Researcher: What surface does this 94-residue minibinder cover on its target, a bacterial BFN domain-containing protein?

Target: MREMTIESVRLSLTNYQRVVILREKGTDRYLPIWIGPAEADAIAVRLQDVAVARPLTHDLLRNILDELGARVVYIVVNDLANDTFYARIVLEFNGRTLEIDSRPSDAIALAVRAEVPIFAEESVLDQAGVTLDEEPETEPAQAASEPVTPERTKPVDPQELEKLGAFKEFIEGLDLDDFDERRKS

Starting binder: GERMKRRILRLLKKIREQLEAFYEKMYEYYEYYRKKYRKDQRLDNAKGKHKLWQDIYGSAGENYKQYIYYRDNKDVALYTLNLIKELEREVRNA

Predicted starting complex, target first:
Amino acid sequence: MREMTIESVRLSLTNYQRVVILREKGTDRYLPIWIGPAEADAIAVRLQDVAVARPLTHDLLRNILDELGARVVYIVVNDLANDTFYARIVLEFNGRTLEIDSRPSDAIALAVRAEVPIFAEESVLDQAGVTLDEEPETEPAQAASEPVTPERTKPVDPQELEKLGAFKEFIEGLDLDDFDERRKS
Amino acid sequence: GERMKRRILRLLKKIREQLEAFYEKMYEYYEYYRKKYRKDQRLDNAKGKHKLWQDIYGSAGENYKQYIYYRDNKDVALYTLNLIKELEREVRNA
Repeated sequence: MREMTIESVRLSLTNYQRVVILREKGTDRYLPIWIGPAEADAIAVRLQDVAVARPLTHDLLRNILDELGARVVYIVVNDLANDTFYARIVLEFNGRTLEIDSRPSDAIALAVRAEVPIFAEESVLDQAGVTLDEEPETEPAQAASEPVTPERTKPVDPQELEKLGAFKEFIEGLDLDDFDERRKS
Repeated sequence: GERMKRRILRLLKKIREQLEAFYEKMYEYYEYYRKKYRKDQRLDNAKGKHKLWQDIYGSAGENYKQYIYYRDNKDVALYTLNLIKELEREVRNA
């Protein structure tokens, strides 16, 4: 199994579903995993180190395990079948190793809280992983317009200026005190 | 006279310094979104074996929209900055 890090939690713009993207340590191989909105929030809150009481479910789960003396050792995304990812939570309790079947989202949320490693089986990475090659130095053809390079050769017209909100705001806020200082004295 | 020339140069310098700060800010945001957009593009073009992978980045346009916005603002800022520098040179040499 391969150790993974959490790259990001994203919203799919096609169907508005949440996706956690894992990255294999030391490589550019990535694994996207479908998750629910509440679980996405649970992961994102902990990644940002936000000290809030939400979500309580995964904090409660951790607290129950702690009170029972069960230690989370690691989690693993261990299978992908019929477009469904499966995970295991590996616990140590009274010198025994326990493996609990879990949704990947719950296992990841727990792993982040318990500060334990996240793994993925090689078979899962082979089935659903994506490796990024060297970045090509090309702009997308579907940008629809010609590149802004070469160098701009003409002034900004008023219609173009309205589309450049930040530059318009800058121009309107220019500090020209040398002109105004004659009148302020 | 020389007093007017110094006043004009002082004004142009003040504009240039504010514009330089603005350009640096726009360039910083441009670079940030350019890197995010390039990563989205690489992930979108990567061959995945799972159907969900292809859906994640197929409609992701927000990083691209921000990349273009800050690119255009920094390019206009740079053009204007070069004009100010040219004016400073002409006034100094007049």

Modeller: Its two helices cover a hydrophobic stretch of the target, including L164, F167, F170 and L176. The first helix and a strand also reach the target's sheet, around R10 and Y30. All structures and binding effects here are computed, not measured.

Researcher: The first trial edits the binder with L19M, Q41A and D55L. L19 rests on target F170, Q41 has no stable contact, and D55 grazes target S12 and T14. Is that a gain or a loss for binding?

Modeller: A predicted loss, so the start stays. The variant has no reliable placement on the target, leaving no new contacts to explain which edit matters.

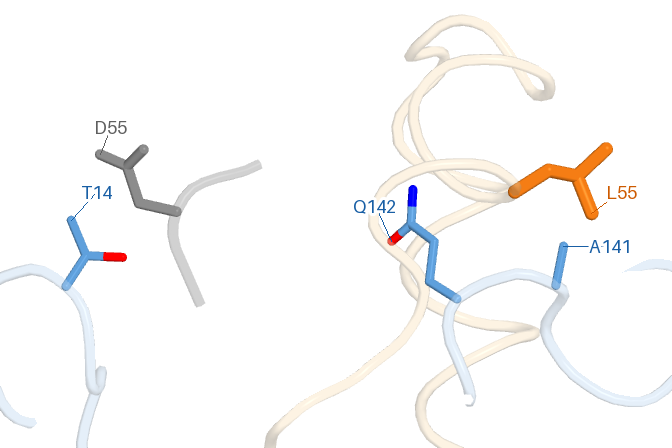
D55L, overlaid on the earlier pose near target T14, A141 and Q142, with the old side chain gray, the new one orange and target residues blue. Here and below, any dashes link polar atoms that lie close in one sampled model; the text follows the consensus of the predictions, so the two can differ.

Researcher: Take A46V, K51V and N73K. A46 touches target V130, K51 brushes target D83, and N73 meets target L164 while hydrogen bonding to the F167 backbone. Will the binder engage more strongly?

Modeller: No, less strongly in the prediction, and the edits are dropped. The pose is uncertain. Lysine may fit poorly where a short amide bonds to backbone, but its effect isn't isolated.

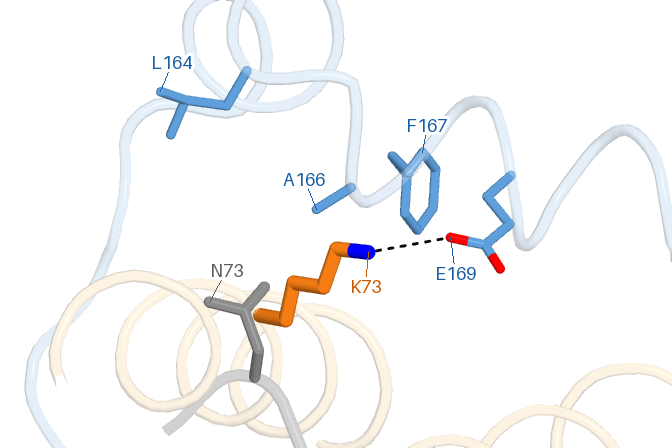
N73K beside target L164, A166, F167 and E169.

Researcher: The binder's loop residue H50 lies against target A128. True or false: H50G would favor binding.

Modeller: False; predicted binding is about the same, so H50 stays. Glycine makes no lasting contact, the pose shifts, and binder Y79 leaves target P155. The histidine seems to contribute little in this design.

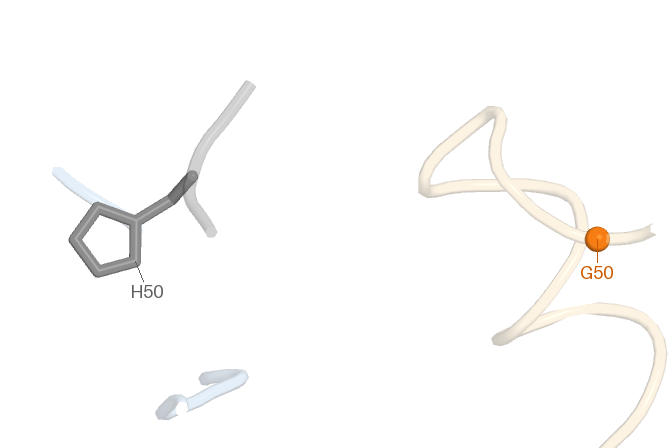
H50G, with the old binder overlaid on the new pose.

Researcher: What about G1S, K49P and V76F? Loop residues G1 and K49 have no regular partners, while V76, in the second helix, nestles among target R152, V156, L164 and F167. Gain or loss?

Modeller: A computed loss, with no dependable pose, so the start stands. Phenylalanine might crowd the valine's site, or proline might constrain the loop.

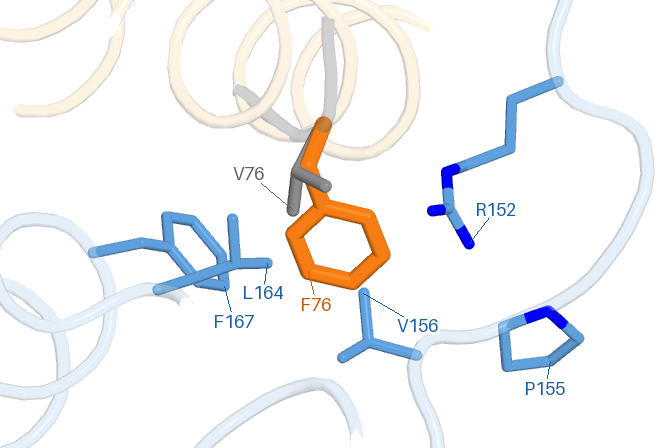
V76F, overlaid on the earlier pose among target R152, P155, V156, L164 and F167.

Researcher: Next are I15V, G61N and A77E. I15 leans on target L176, G61 has no stable contact, and A77 skims target F167. Will these strengthen engagement?

Modeller: No, modelled binding weakens, and none is kept. Placement is unreliable, though trimming a hydrophobic contact or putting charge beside a phenylalanine could each be costly.

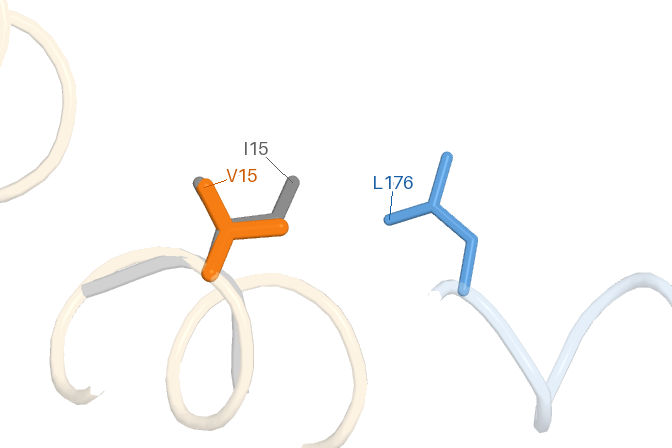
I15V, overlaid on the earlier pose beside target L176.

Researcher: Consider D44N, K47I and L52E. D44 and K47, in the first helix, lack consistent contacts, and loop residue L52 just reaches target W34. True or false: these would favor binding.

Modeller: True, by a large predicted margin, making this the best design so far. The pose shifts. N44 hydrogen bonds to target R10, I47 packs against target I21 and P32, and E52 lies against target L13, bonding backbone to backbone.

Salt bridges also move: binder K39 switches from target E7 to D28, and binder D55 replaces D40 as the partner of target R10. Isoleucine plausibly suits its nonpolar patch better than lysine, but the three edits share the credit.

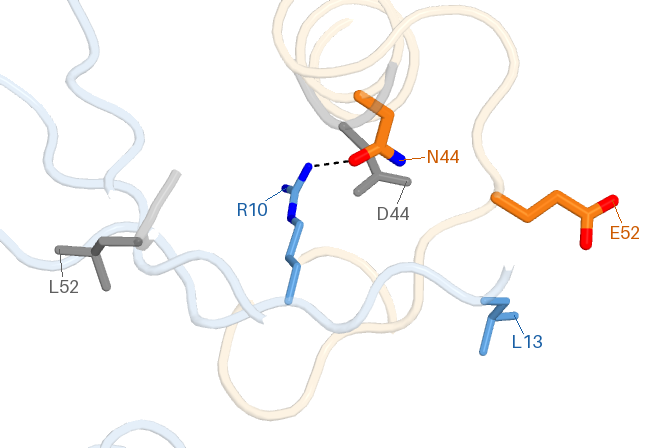
L52E and D44N near target R10 and L13, with the old binder overlaid on the new pose.

Researcher: On that design come K39H, N73L and A77F. K39 pairs with target D28 and touches L132, though it sits near the target's like-charged R23. N73 still holds target L164 and the F167 backbone, and A77 grazes F167. Gain or loss?

Modeller: A large predicted loss, so all are discarded. No trustworthy pose emerges. Giving up both a salt bridge and the amide's hydrogen bond is one possible cause.

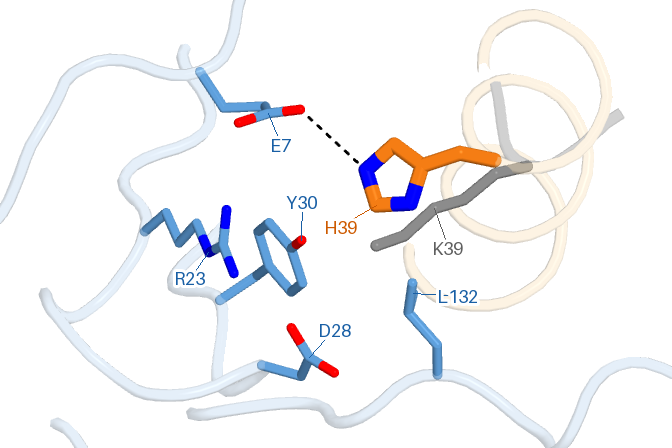
K39H among target E7, R23, D28, Y30 and L132.

Researcher: Now L19F, R42P and Q54H. L19 contacts target F170. R42 bonds to the target's D133 backbone and touches E135. Q54 pairs its backbone with target L11 and rests on L13. Will the binder hold more strongly?

Modeller: No, far less strongly by prediction, and the edits are dropped. The pose is unresolved. Proline is a suspect because it disrupts helical hydrogen bonding, though the others may contribute.

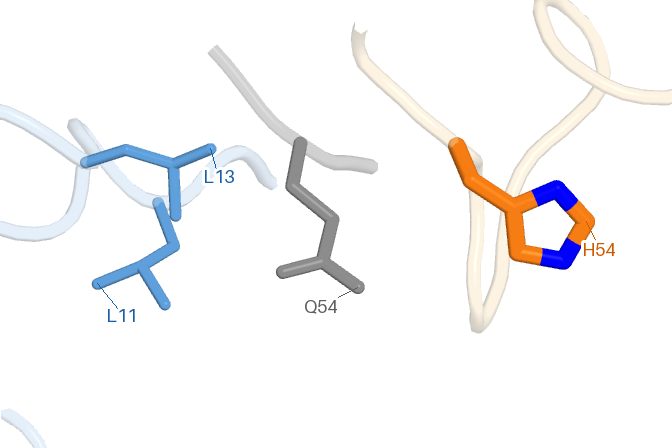
Q54H, overlaid on the earlier pose beside target L11 and L13.

Researcher: The next trial has R38N, Y69V and N73V. R38 forms a salt bridge with target E135, while Y69 and N73 bond to the backbone of target A166 and F167, respectively. True or false: these would favor binding.

Modeller: False; they are expected to disfavor it and aren't kept. In a shifted pose, N38 loses contact, V69 meets target Q159, E162 and K163, and V73 meets target K163, A166 and F167. Binder F22 leaves those last two. Valine side chains cannot hydrogen bond, and the new packing apparently doesn't compensate.

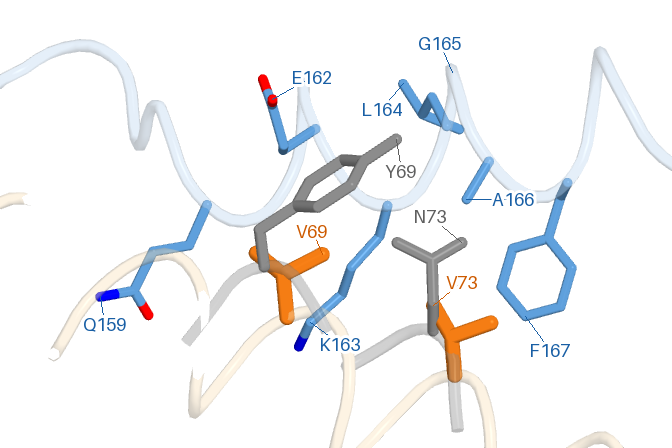
Y69V and N73V near target Q159, E162, K163, A166 and F167.

Researcher: Y57, on the binder's strand, touches target I6, S8, V9, A44 and L47, and pairs with the V9 backbone. Is Y57E a gain or a loss?

Modeller: A modelled loss, so tyrosine stays. Glutamate keeps the backbone pairing and adds a hydrogen bond to target Q48, but loses I6 and S8. This largely nonpolar site probably prefers a ring to a charge.

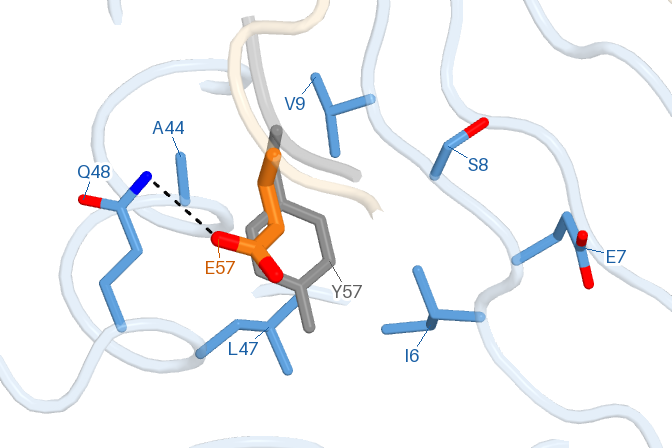
Y57E among target I6, S8, V9, A44, L47 and Q48.

Researcher: D72, in the second helix, only brushes target L164. Will D72T make the binder engage more strongly?

Modeller: No, less strongly as computed, so aspartate stays. Threonine packs against target L164, and binder I68, Y69 and N73 gain contacts with target K163, while binder V76 loses target R152. These contacts don't readily explain the decline.

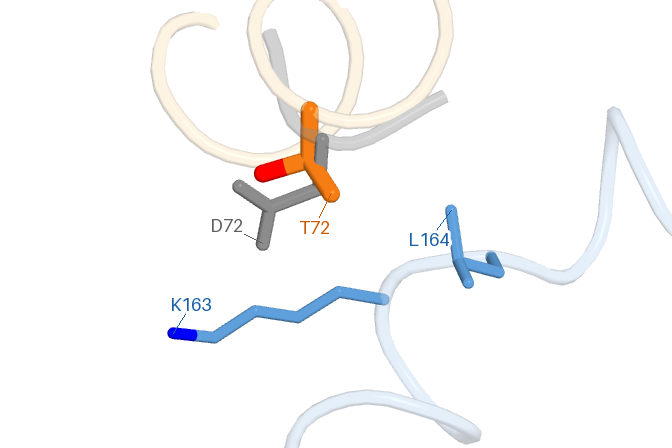
D72T beside target K163 and L164.

Researcher: Strand residue D55 forms a salt bridge with target R10. True or false: D55E would favor binding.

Modeller: True in the prediction, and this becomes the best design so far. E55 keeps the bridge and adds a hydrogen bond to target S8. Binder Y57 trades packing on that serine for a backbone hydrogen bond. The extra methylene likely lets one carboxylate reach two partners.

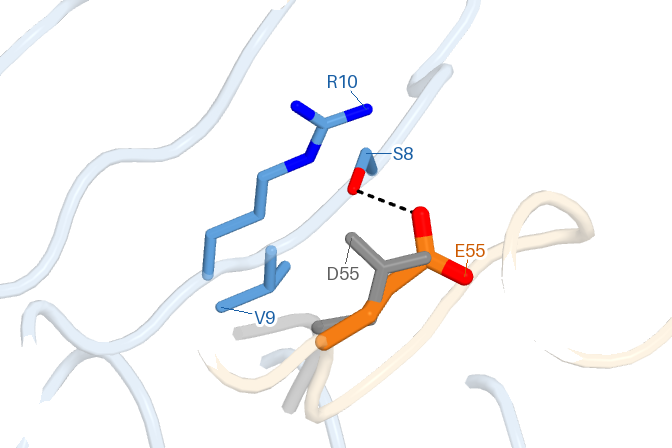
D55E beside target S8, V9 and R10.

Researcher: Then come E55D, Y69W and N73Q. E55 holds target S8 and R10, and Y69 and N73 still bond to the target backbone at A166 and F167. Gain or loss?

Modeller: A predicted loss, so none carries forward. D55 keeps only the salt bridge, W69 moves to target G165 without a hydrogen bond, and Q73 bonds to both backbone sites. Undoing the previous gain probably accounts for some of it.

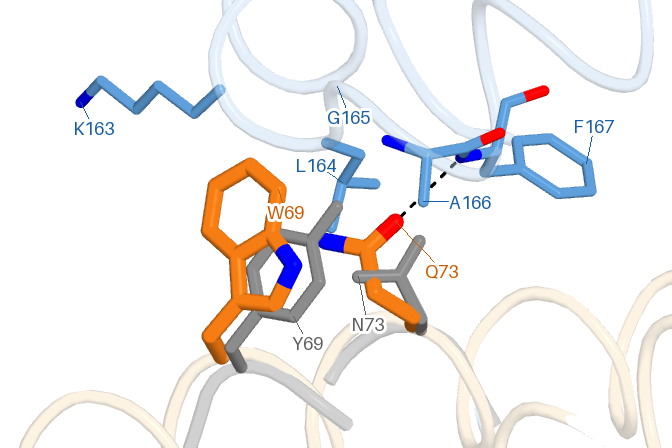
N73Q and Y69W along target K163 through F167.

Researcher: How about M26A, Y37F and L43Q, all in the first helix? M26 touches target A166, Y37 has no regular partner, and L43 sits against target Y30 and L132. Will engagement be stronger?

Modeller: No, it is modelled as weaker, and the edits are dropped. A26 and F37 make no stable contact. Q43 keeps leucine's neighbours and hydrogen bonds to target E7 and R10. Those bonds may not repay the loss of two hydrophobic side chains.

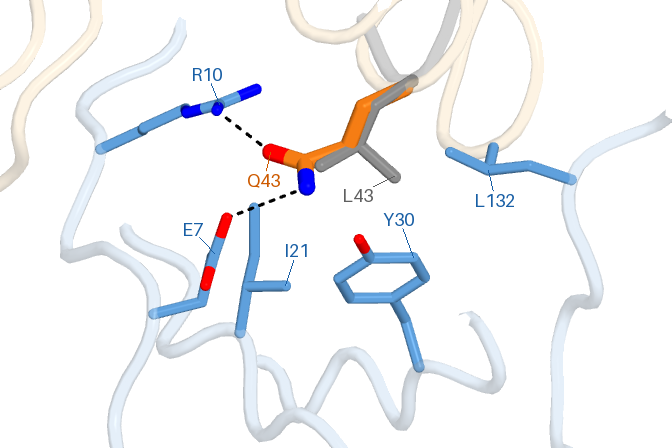
L43Q among target E7, R10, I21, Y30 and L132.

Researcher: Take Y29D, N45D and I56L. Y29 and N45 lack steady contacts. I56 packs against target V9 and L11, and its backbone bonds to target V9 and Q48. True or false: these would favor binding.

Modeller: True, as predicted, and all three are kept. L56 preserves those contacts, and neither aspartate gains a partner. Elsewhere, binder R34 and H50 hydrogen bond to target T138 and S12, respectively, and binder L43 reaches target I21. The fit may adjust subtly, but no single edit can be credited.

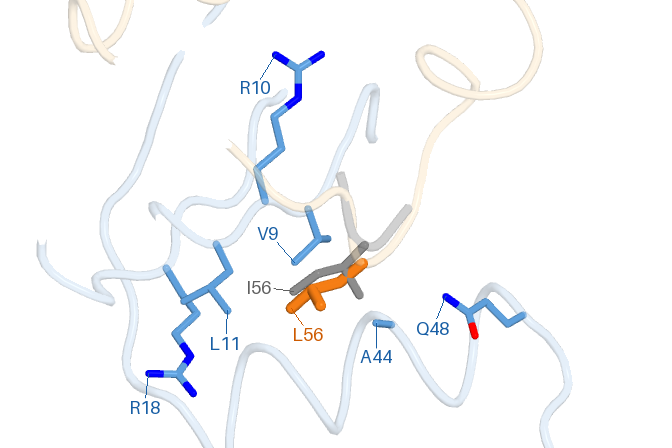
I56L among target V9, R10, L11, R18, A44 and Q48.

Researcher: Which design is best overall?

Modeller: That one, carrying Y29D, D44N, N45D, K47I, L52E, D55E and I56L. It is predicted to bind far better than the start, with a confidently modelled interface.

Final binder: GERMKRRILRLLKKIREQLEAFYEKMYEDYEYYRKKYRKDQRLNDAIGKHKEWQELYGSAGENYKQYIYYRDNKDVALYTLNLIKELEREVRNA

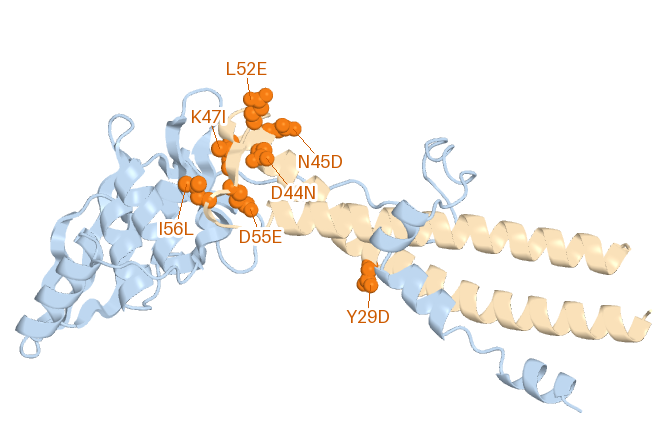
The final complex, with the target pale blue, the binder pale orange and side chains that differ from the start as orange spheres.

Researcher: What does this target want from a binder?

Modeller: The predictions favor backbone pairing from binder positions 52 to 57 along target V9, L11 and L13. There, they prefer glutamate at binder position 55, reaching target S8 and R10, and tyrosine over glutamate at 57. Single edits support both choices.

Less directly, they favor hydrophobic binder residues at 43 and 47 over the sheet, with an amide at 44 for target R10. Nonpolar side chains at binder 11, 15, 19, 22, 26 and 76 cover the target's hydrophobic stretch, Y69 and N73 bond to its backbone, and basic residues at 38, 39 and 42 meet target D28 and E135.

They caution against proline within the first helix, extra bulk at 76, replacing N73, and trading hydrophobic packing for polar contacts, although these warnings rest mostly on combined edits.